Engineer: This site on a putative 3-methyladenine DNA glycosylase from Actinomycetes is crowded with arginines and has nonpolar patches between them, so a binder faces both positive charge and greasy surface.

The target sequence is: MTSDDDVAARAVALLGRELRGHGVTVRITEVEAYGGILDPASHAYTRTPRSEIMYGPPWRLYVYRSYGIHWCANVVTGPTEQAAAVLVRAGRVVDGLDLARERRGDVADTRLARGPGNLAQALGISATDLGTDLLDPTGVHLGPGPTDEPDVASGPRVGVAQAADIPWRFWIAGDPTVSAYRRSPRAPRG

The starting minibinder, 89 residues long, is: DLDEPYEVLEFYISEIVDYFTDPTPKDPQEVADLRALLARLEAAAAAIVADDGSRAEELRELSRRLKREFLERFGHLFFAPAGIAEMLQ

Analyst: All structures and binding outcomes here are computed predictions, with no experimental measurement behind them.

Engineer: What happens with Y6W and F78D in the binder?

Analyst: Y6 in helix 1 rests against target R186, and F78 in helix 3 hydrogen-bonds through its backbone to target R104. The variant ranks far lower, with no reliable pose. Tryptophan may fit poorly, or aspartate may unsettle helix 3.

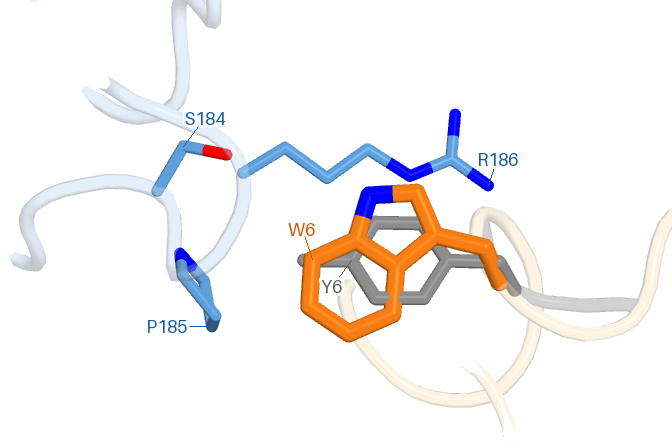
Y6W is overlaid on the earlier pose, with the old side chain gray, the new one orange and target S184, P185 and R186 blue. Only one of the repeated predictions is pictured each time, with dashes for its possible hydrogen bonds; some don't hold up in repeat predictions, and the text doesn't count them.

Engineer: What about D18W, L77K and F78I?

Analyst: D18 in helix 1 holds target R114 by a salt bridge, packing and a backbone hydrogen bond, and also bonds to the backbone of target A180. The L77 and F78 backbones bond to target R111 and R104. Predicted affinity is much lower, and the binder's placement is uncertain. Removing an acid and adding a base near arginines is a plausible cause.

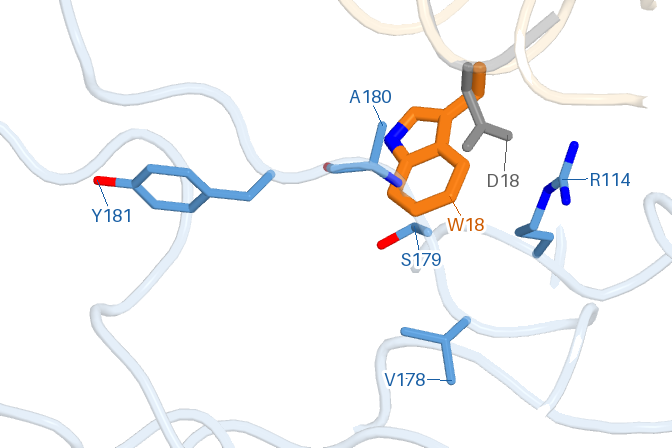
D18W is laid onto the earlier pose near target R114, S179 and A180.

Engineer: And I13G with E15L?

Analyst: Both lie in helix 1, where I13 leans on target R182 and E15 hydrogen-bonds to target N118. The pair is predicted to impair binding severely, leaving no dependable pose. Glycine tends to weaken helices and leucine's side chain cannot hydrogen-bond, so either could contribute.

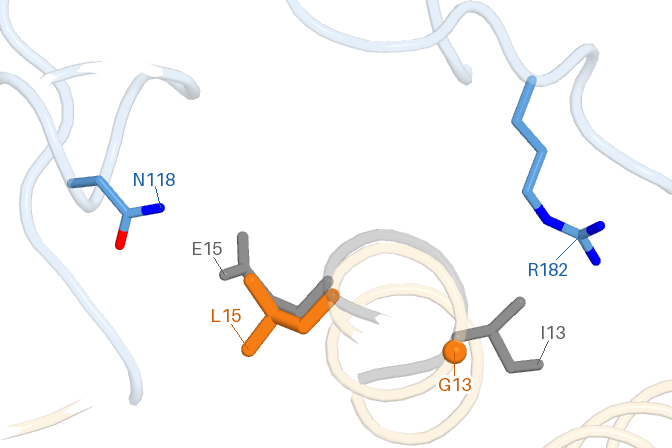
I13G and E15L are superimposed on the earlier pose beside target R182 and N118.

Engineer: How do E7K and M87V fare?

Analyst: E7 in helix 1 touches target Y67, and M87 in helix 4 touches target I69. This variant ranks far lower and cannot be placed with confidence. Lysine may be unwelcome at so positive a site, while valine has less reach than methionine.

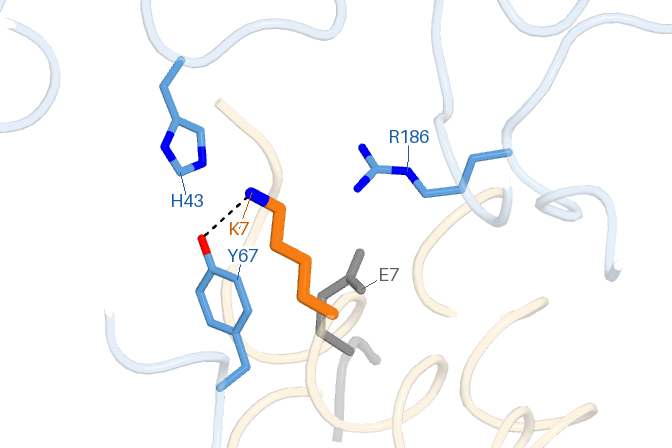
E7K is shown with target H43, Y67 and R186.

Engineer: What comes of Y6F, E7Y and I13Q?

Analyst: The original residues lie against target R186, Y67 and R182, respectively. The mutations are predicted to destabilize the complex greatly. No trustworthy pose emerges, so contacts cannot explain the result.

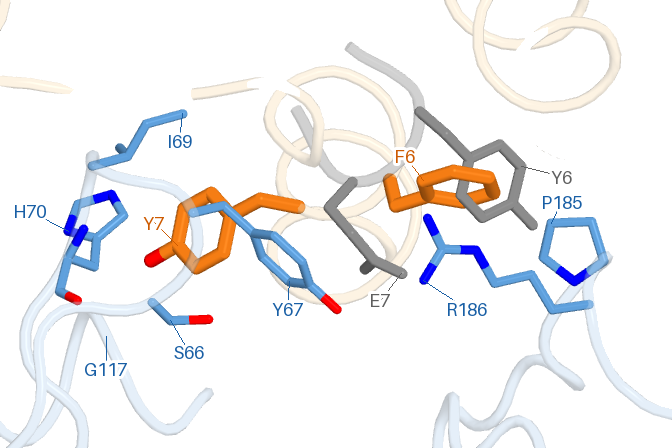
Y6F and E7Y appear with target Y67, I69, P185 and R186.

Engineer: And E7W, D22Y and E86Y?

Analyst: E7 meets target Y67, loop residue D22 meets target R111, and E86 in helix 4 forms a salt bridge with target R65. Predicted affinity is far lower, with the pose unresolved. Trading three acids for bulky rings probably weakens the charge match.

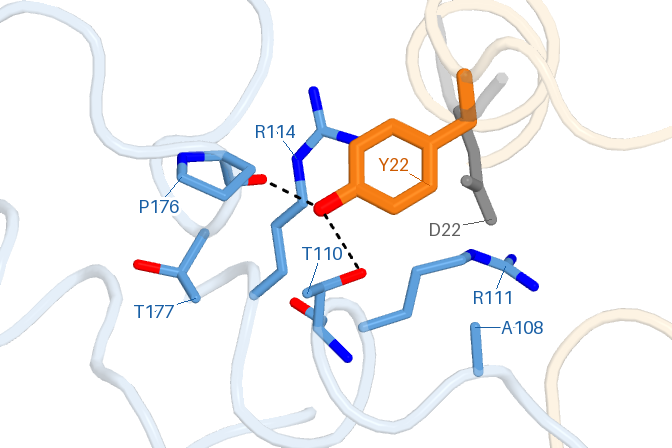
D22Y is drawn among target A108, T110, R111 and R114.

Engineer: What do D18H, V49W and F79Q do?

Analyst: D18 pairs with target R114. V49 in helix 2 grazes target P185 and R186, and loop residue F79 brushes target R104, G105, N118 and Q121. The variant ranks much lower and lacks a convincing pose. Losing D18's charge may matter, though the other mutations could disturb the binder's own packing.

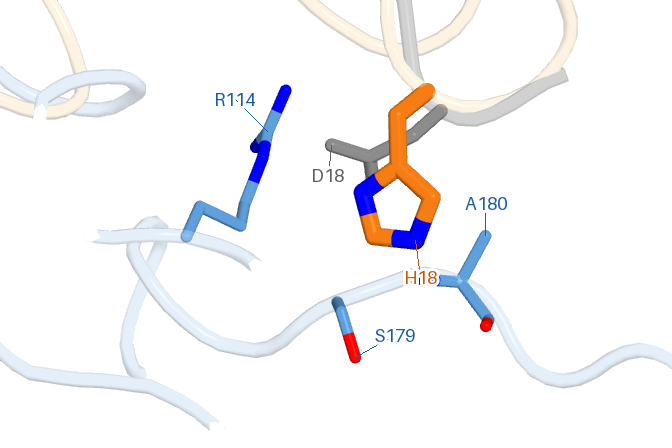
D18H is overlaid on the earlier pose by target R114, S179 and A180.

Engineer: How about Y6F, A45L and A46R?

Analyst: Y6 rests on target R186, while the two alanines in helix 2 make no lasting target contact. This variant ranks higher and becomes the current lead. F6 covers target P185 and R186, and L45 also reaches P185, which binder E10 no longer touches. R46 finds no steady partner. Nonpolar cover for the proline ring may explain the gain, although no mutation is isolated.

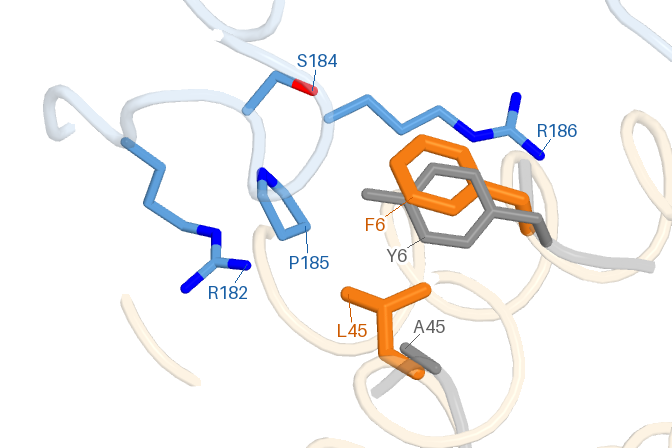
Y6F and A45L are shown with target R182, S184, P185 and R186.

Engineer: What happens with S14D and V17A?

Analyst: In helix 1, S14 lightly touches target R182, and V17 skims target A180 and R182. Predicted affinity is lower than the current lead's. D14 gains a salt bridge to R182, but A17 has no steady contact. Binder D18, L45 and L77 also lose their contacts with target A180, P185 and R111, respectively. The binder may shift enough to outweigh the new charge pair.

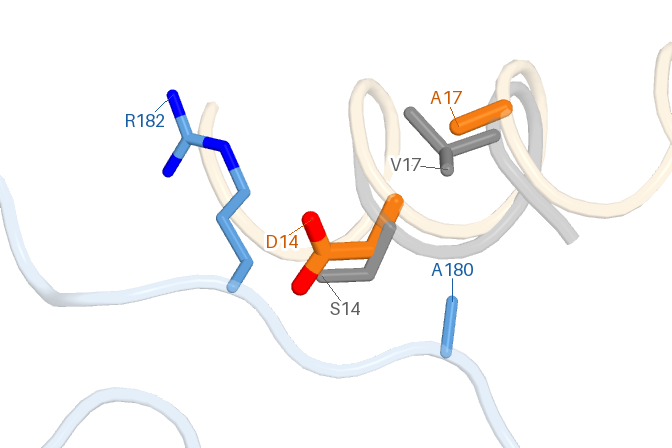
S14D and V17A appear beside target A180 and R182.

Engineer: And V8I, D18Q and L77E?

Analyst: V8 in helix 1 touches target I69, D18 engages target R114 and A180, and L77's backbone bonds to target R111. The variant ranks lower. I8 and E77 preserve their contacts. Q18 keeps the backbone bond to R114 and touches target S179, but loses the salt bridge, the R114 packing and the A180 bond. Binder T21 also loses a hydrogen bond to R114. A neutral amide seems unable to sustain this network.

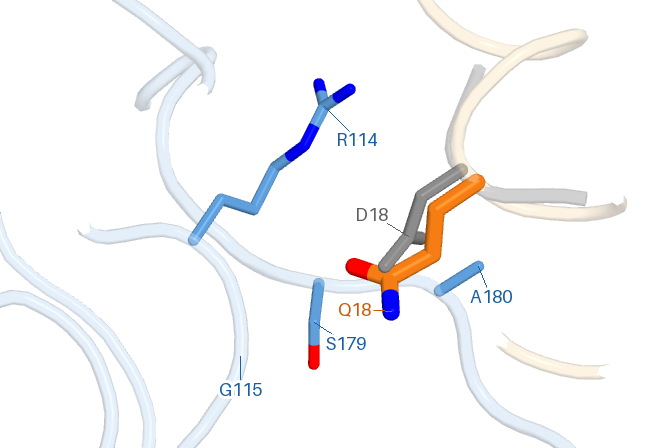
D18Q is drawn with target R114, G115, S179 and A180.

Engineer: What about D22L, L77Q and F78H?

Analyst: D22 and the L77 backbone both meet target R111, and the F78 backbone meets target R104. The set is predicted to impair binding greatly, with no reliable placement. Lost negative charge or a less stable helix 3 could be responsible.

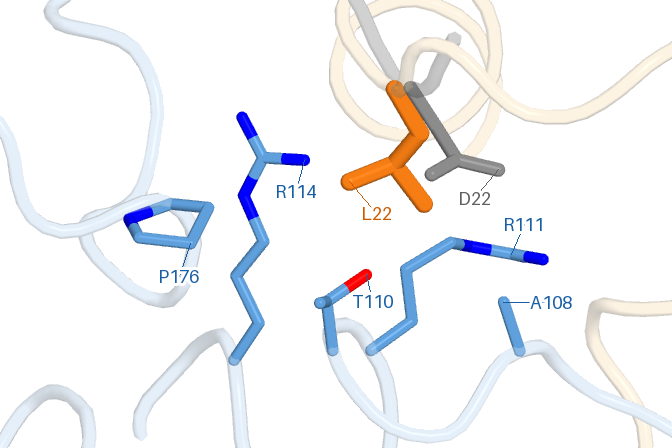
D22L is laid onto the earlier pose near target T110, R111 and R114.

Engineer: How do F11V, D18L and L45F fare?

Analyst: F11 in helix 1 sits against target I69 and H70, D18 against target R114, and L45 against target P185. Predicted affinity is far lower, and the pose is uncertain. Leucine cannot form the salt bridge, and resizing the other two side chains may spoil their fit.

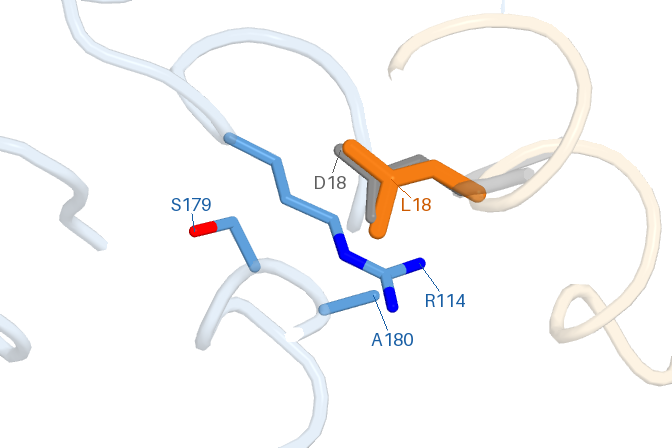
D18L is superimposed on the earlier pose with target R114, S179 and A180.

Engineer: And E10K with D22T?

Analyst: E10 in helix 1 forms a salt bridge with target R182, and D22 lies against target R111. The pair is predicted to destabilize the complex severely, and no clear pose results. Lysine probably repels the arginine that glutamate attracts, while threonine removes another acid.

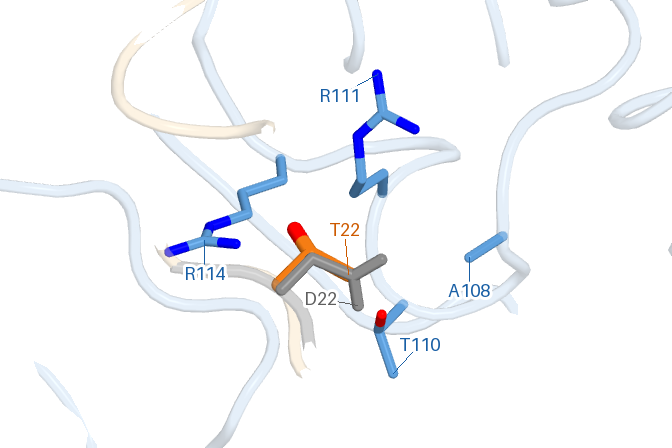
D22T is overlaid on the earlier pose beside target A108, T110, R111 and R114.

Engineer: What comes of D3F, D18Y and F79K?

Analyst: D3, early in helix 1, pairs with target R186, and D18 with target R114. F79 just reaches target R104, G105 and N118. This variant ranks far lower, without a dependable pose. Removing two salt bridges while adding positive charge is the likely cost.

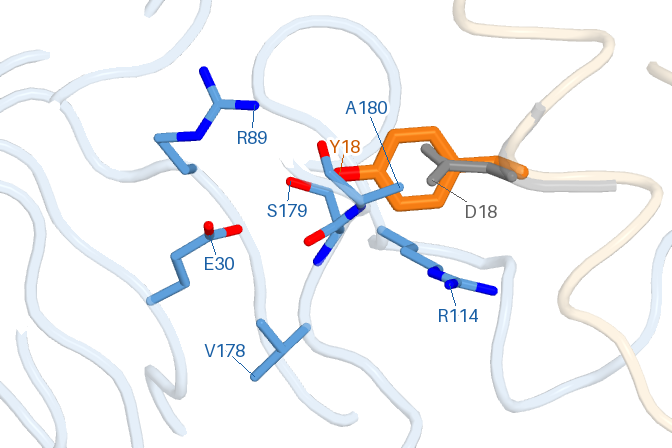
D18Y is laid onto the earlier pose near target R89, R114, S179 and A180.

Engineer: What do F6Y, V8T and E15Q do?

Analyst: F6 contacts target P185 and R186, V8 contacts target I69, and E15 hydrogen-bonds to target N118. Together the mutations are predicted to improve binding, making this the current lead. All those contacts persist, the restored Y6 adds a hydrogen bond to target S184, and binder V17 settles against target R182. The tyrosine hydroxyl may help, though its effect is not isolated. The N118 bond apparently needs no charge.

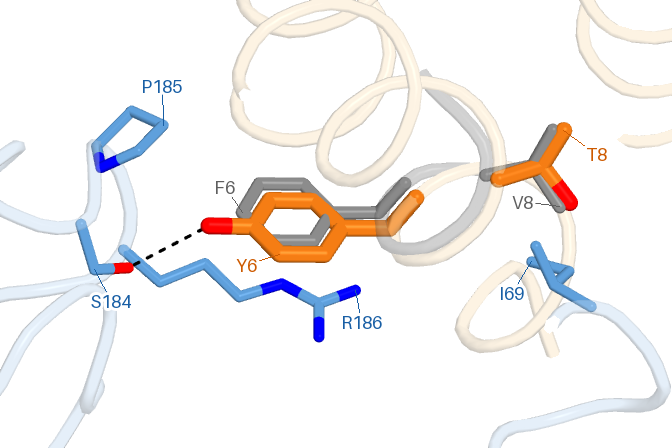
F6Y and V8T are shown with target I69, S184, P185 and R186.

Engineer: How about E7F and V49R?

Analyst: In the current lead, E7 rests on target Y67 and V49 on target P185. Predicted affinity is much lower. Both replacements keep those partners, and binder D22 gains a salt bridge to target R111. However, binder Y6 loses its bond to target S184, and binder V17 and D18 lose packing with target R182 and S179. The added bulk may displace helix 1, and R49 brings positive charge near target R186.

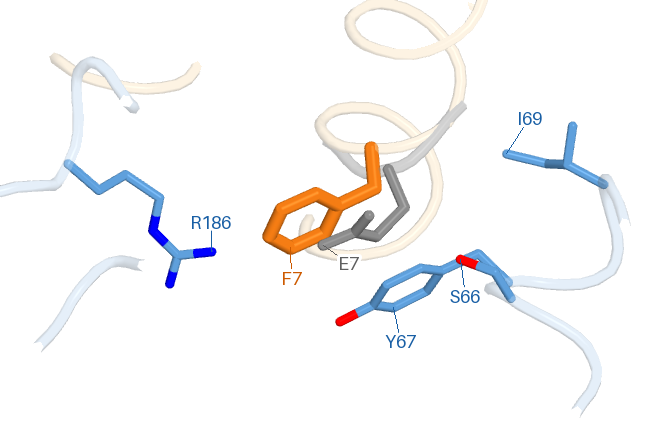
E7F appears with target S66, Y67, I69 and R186.

Engineer: And E7M with G83R?

Analyst: E7 touches target Y67, while G83 in helix 4 has no steady target contact. The variant ranks higher and becomes the current lead. M7 stays against Y67, and R83 hydrogen-bonds to the backbone of target I69 and lies against target Q121. R83 also comes close to the like charge of target R65, and binder V17 loses its packing with target R182. The new contacts, or methionine's flexible fit against the ring, may outweigh those costs.

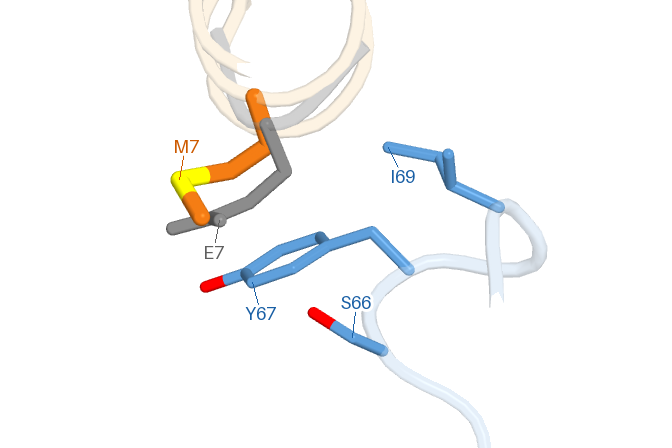
E7M is drawn beside target S66, Y67 and I69.

Engineer: Which design is best overall?

Analyst: That one, carrying E7M, V8T, E15Q, A45L, A46R and G83R. It ranks far higher than the start, and its interface is predicted with confidence.

Its sequence is: DLDEPYMTLEFYISQIVDYFTDPTPKDPQEVADLRALLARLEAALRAIVADDGSRAEELRELSRRLKREFLERFGHLFFAPARIAEMLQ

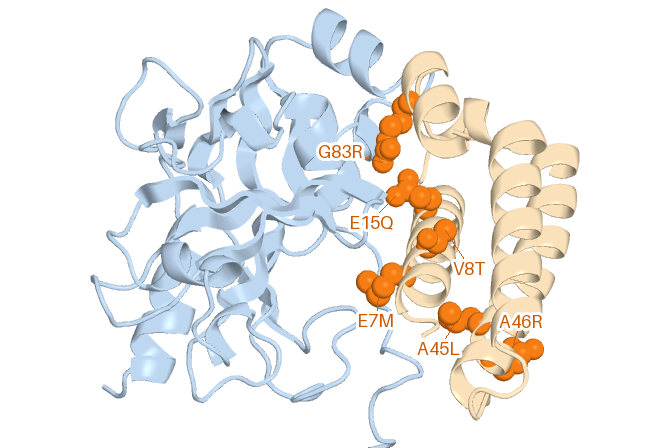
The whole final complex has the target in pale blue and the binder in pale orange, with side chains that differ from the start as orange spheres.

Engineer: So what does this target want from a binder?

Analyst: The predictions favor acids facing its arginines: binder D3, E10, D18, D22 and E86 meet target R186, R182, R114, R111 and R65, respectively. D18 looks central, since every variant replacing it ranks lower, though always with other mutations present.

Between the charges, they favor nonpolar packing: binder Y6, L45 and V49 around target P185, M7 on target Y67, F11 on target I69 and H70, and I13 along target R182. Hydrogen bonds complete the fit, from binder Y6, Q15 and R83 to target S184, N118 and the I69 backbone, and from the backbones of binder L77, F78 and A80 to target R111 and R104.

They disfavor variants that remove those acids, put lysine or an aromatic ring at binder position 7, or replace the hydrophobic residues at 77 to 79, although each warning rests on combined mutations. An added arginine can be accommodated, while an added salt bridge is no guarantee of higher predicted affinity when existing contacts are lost.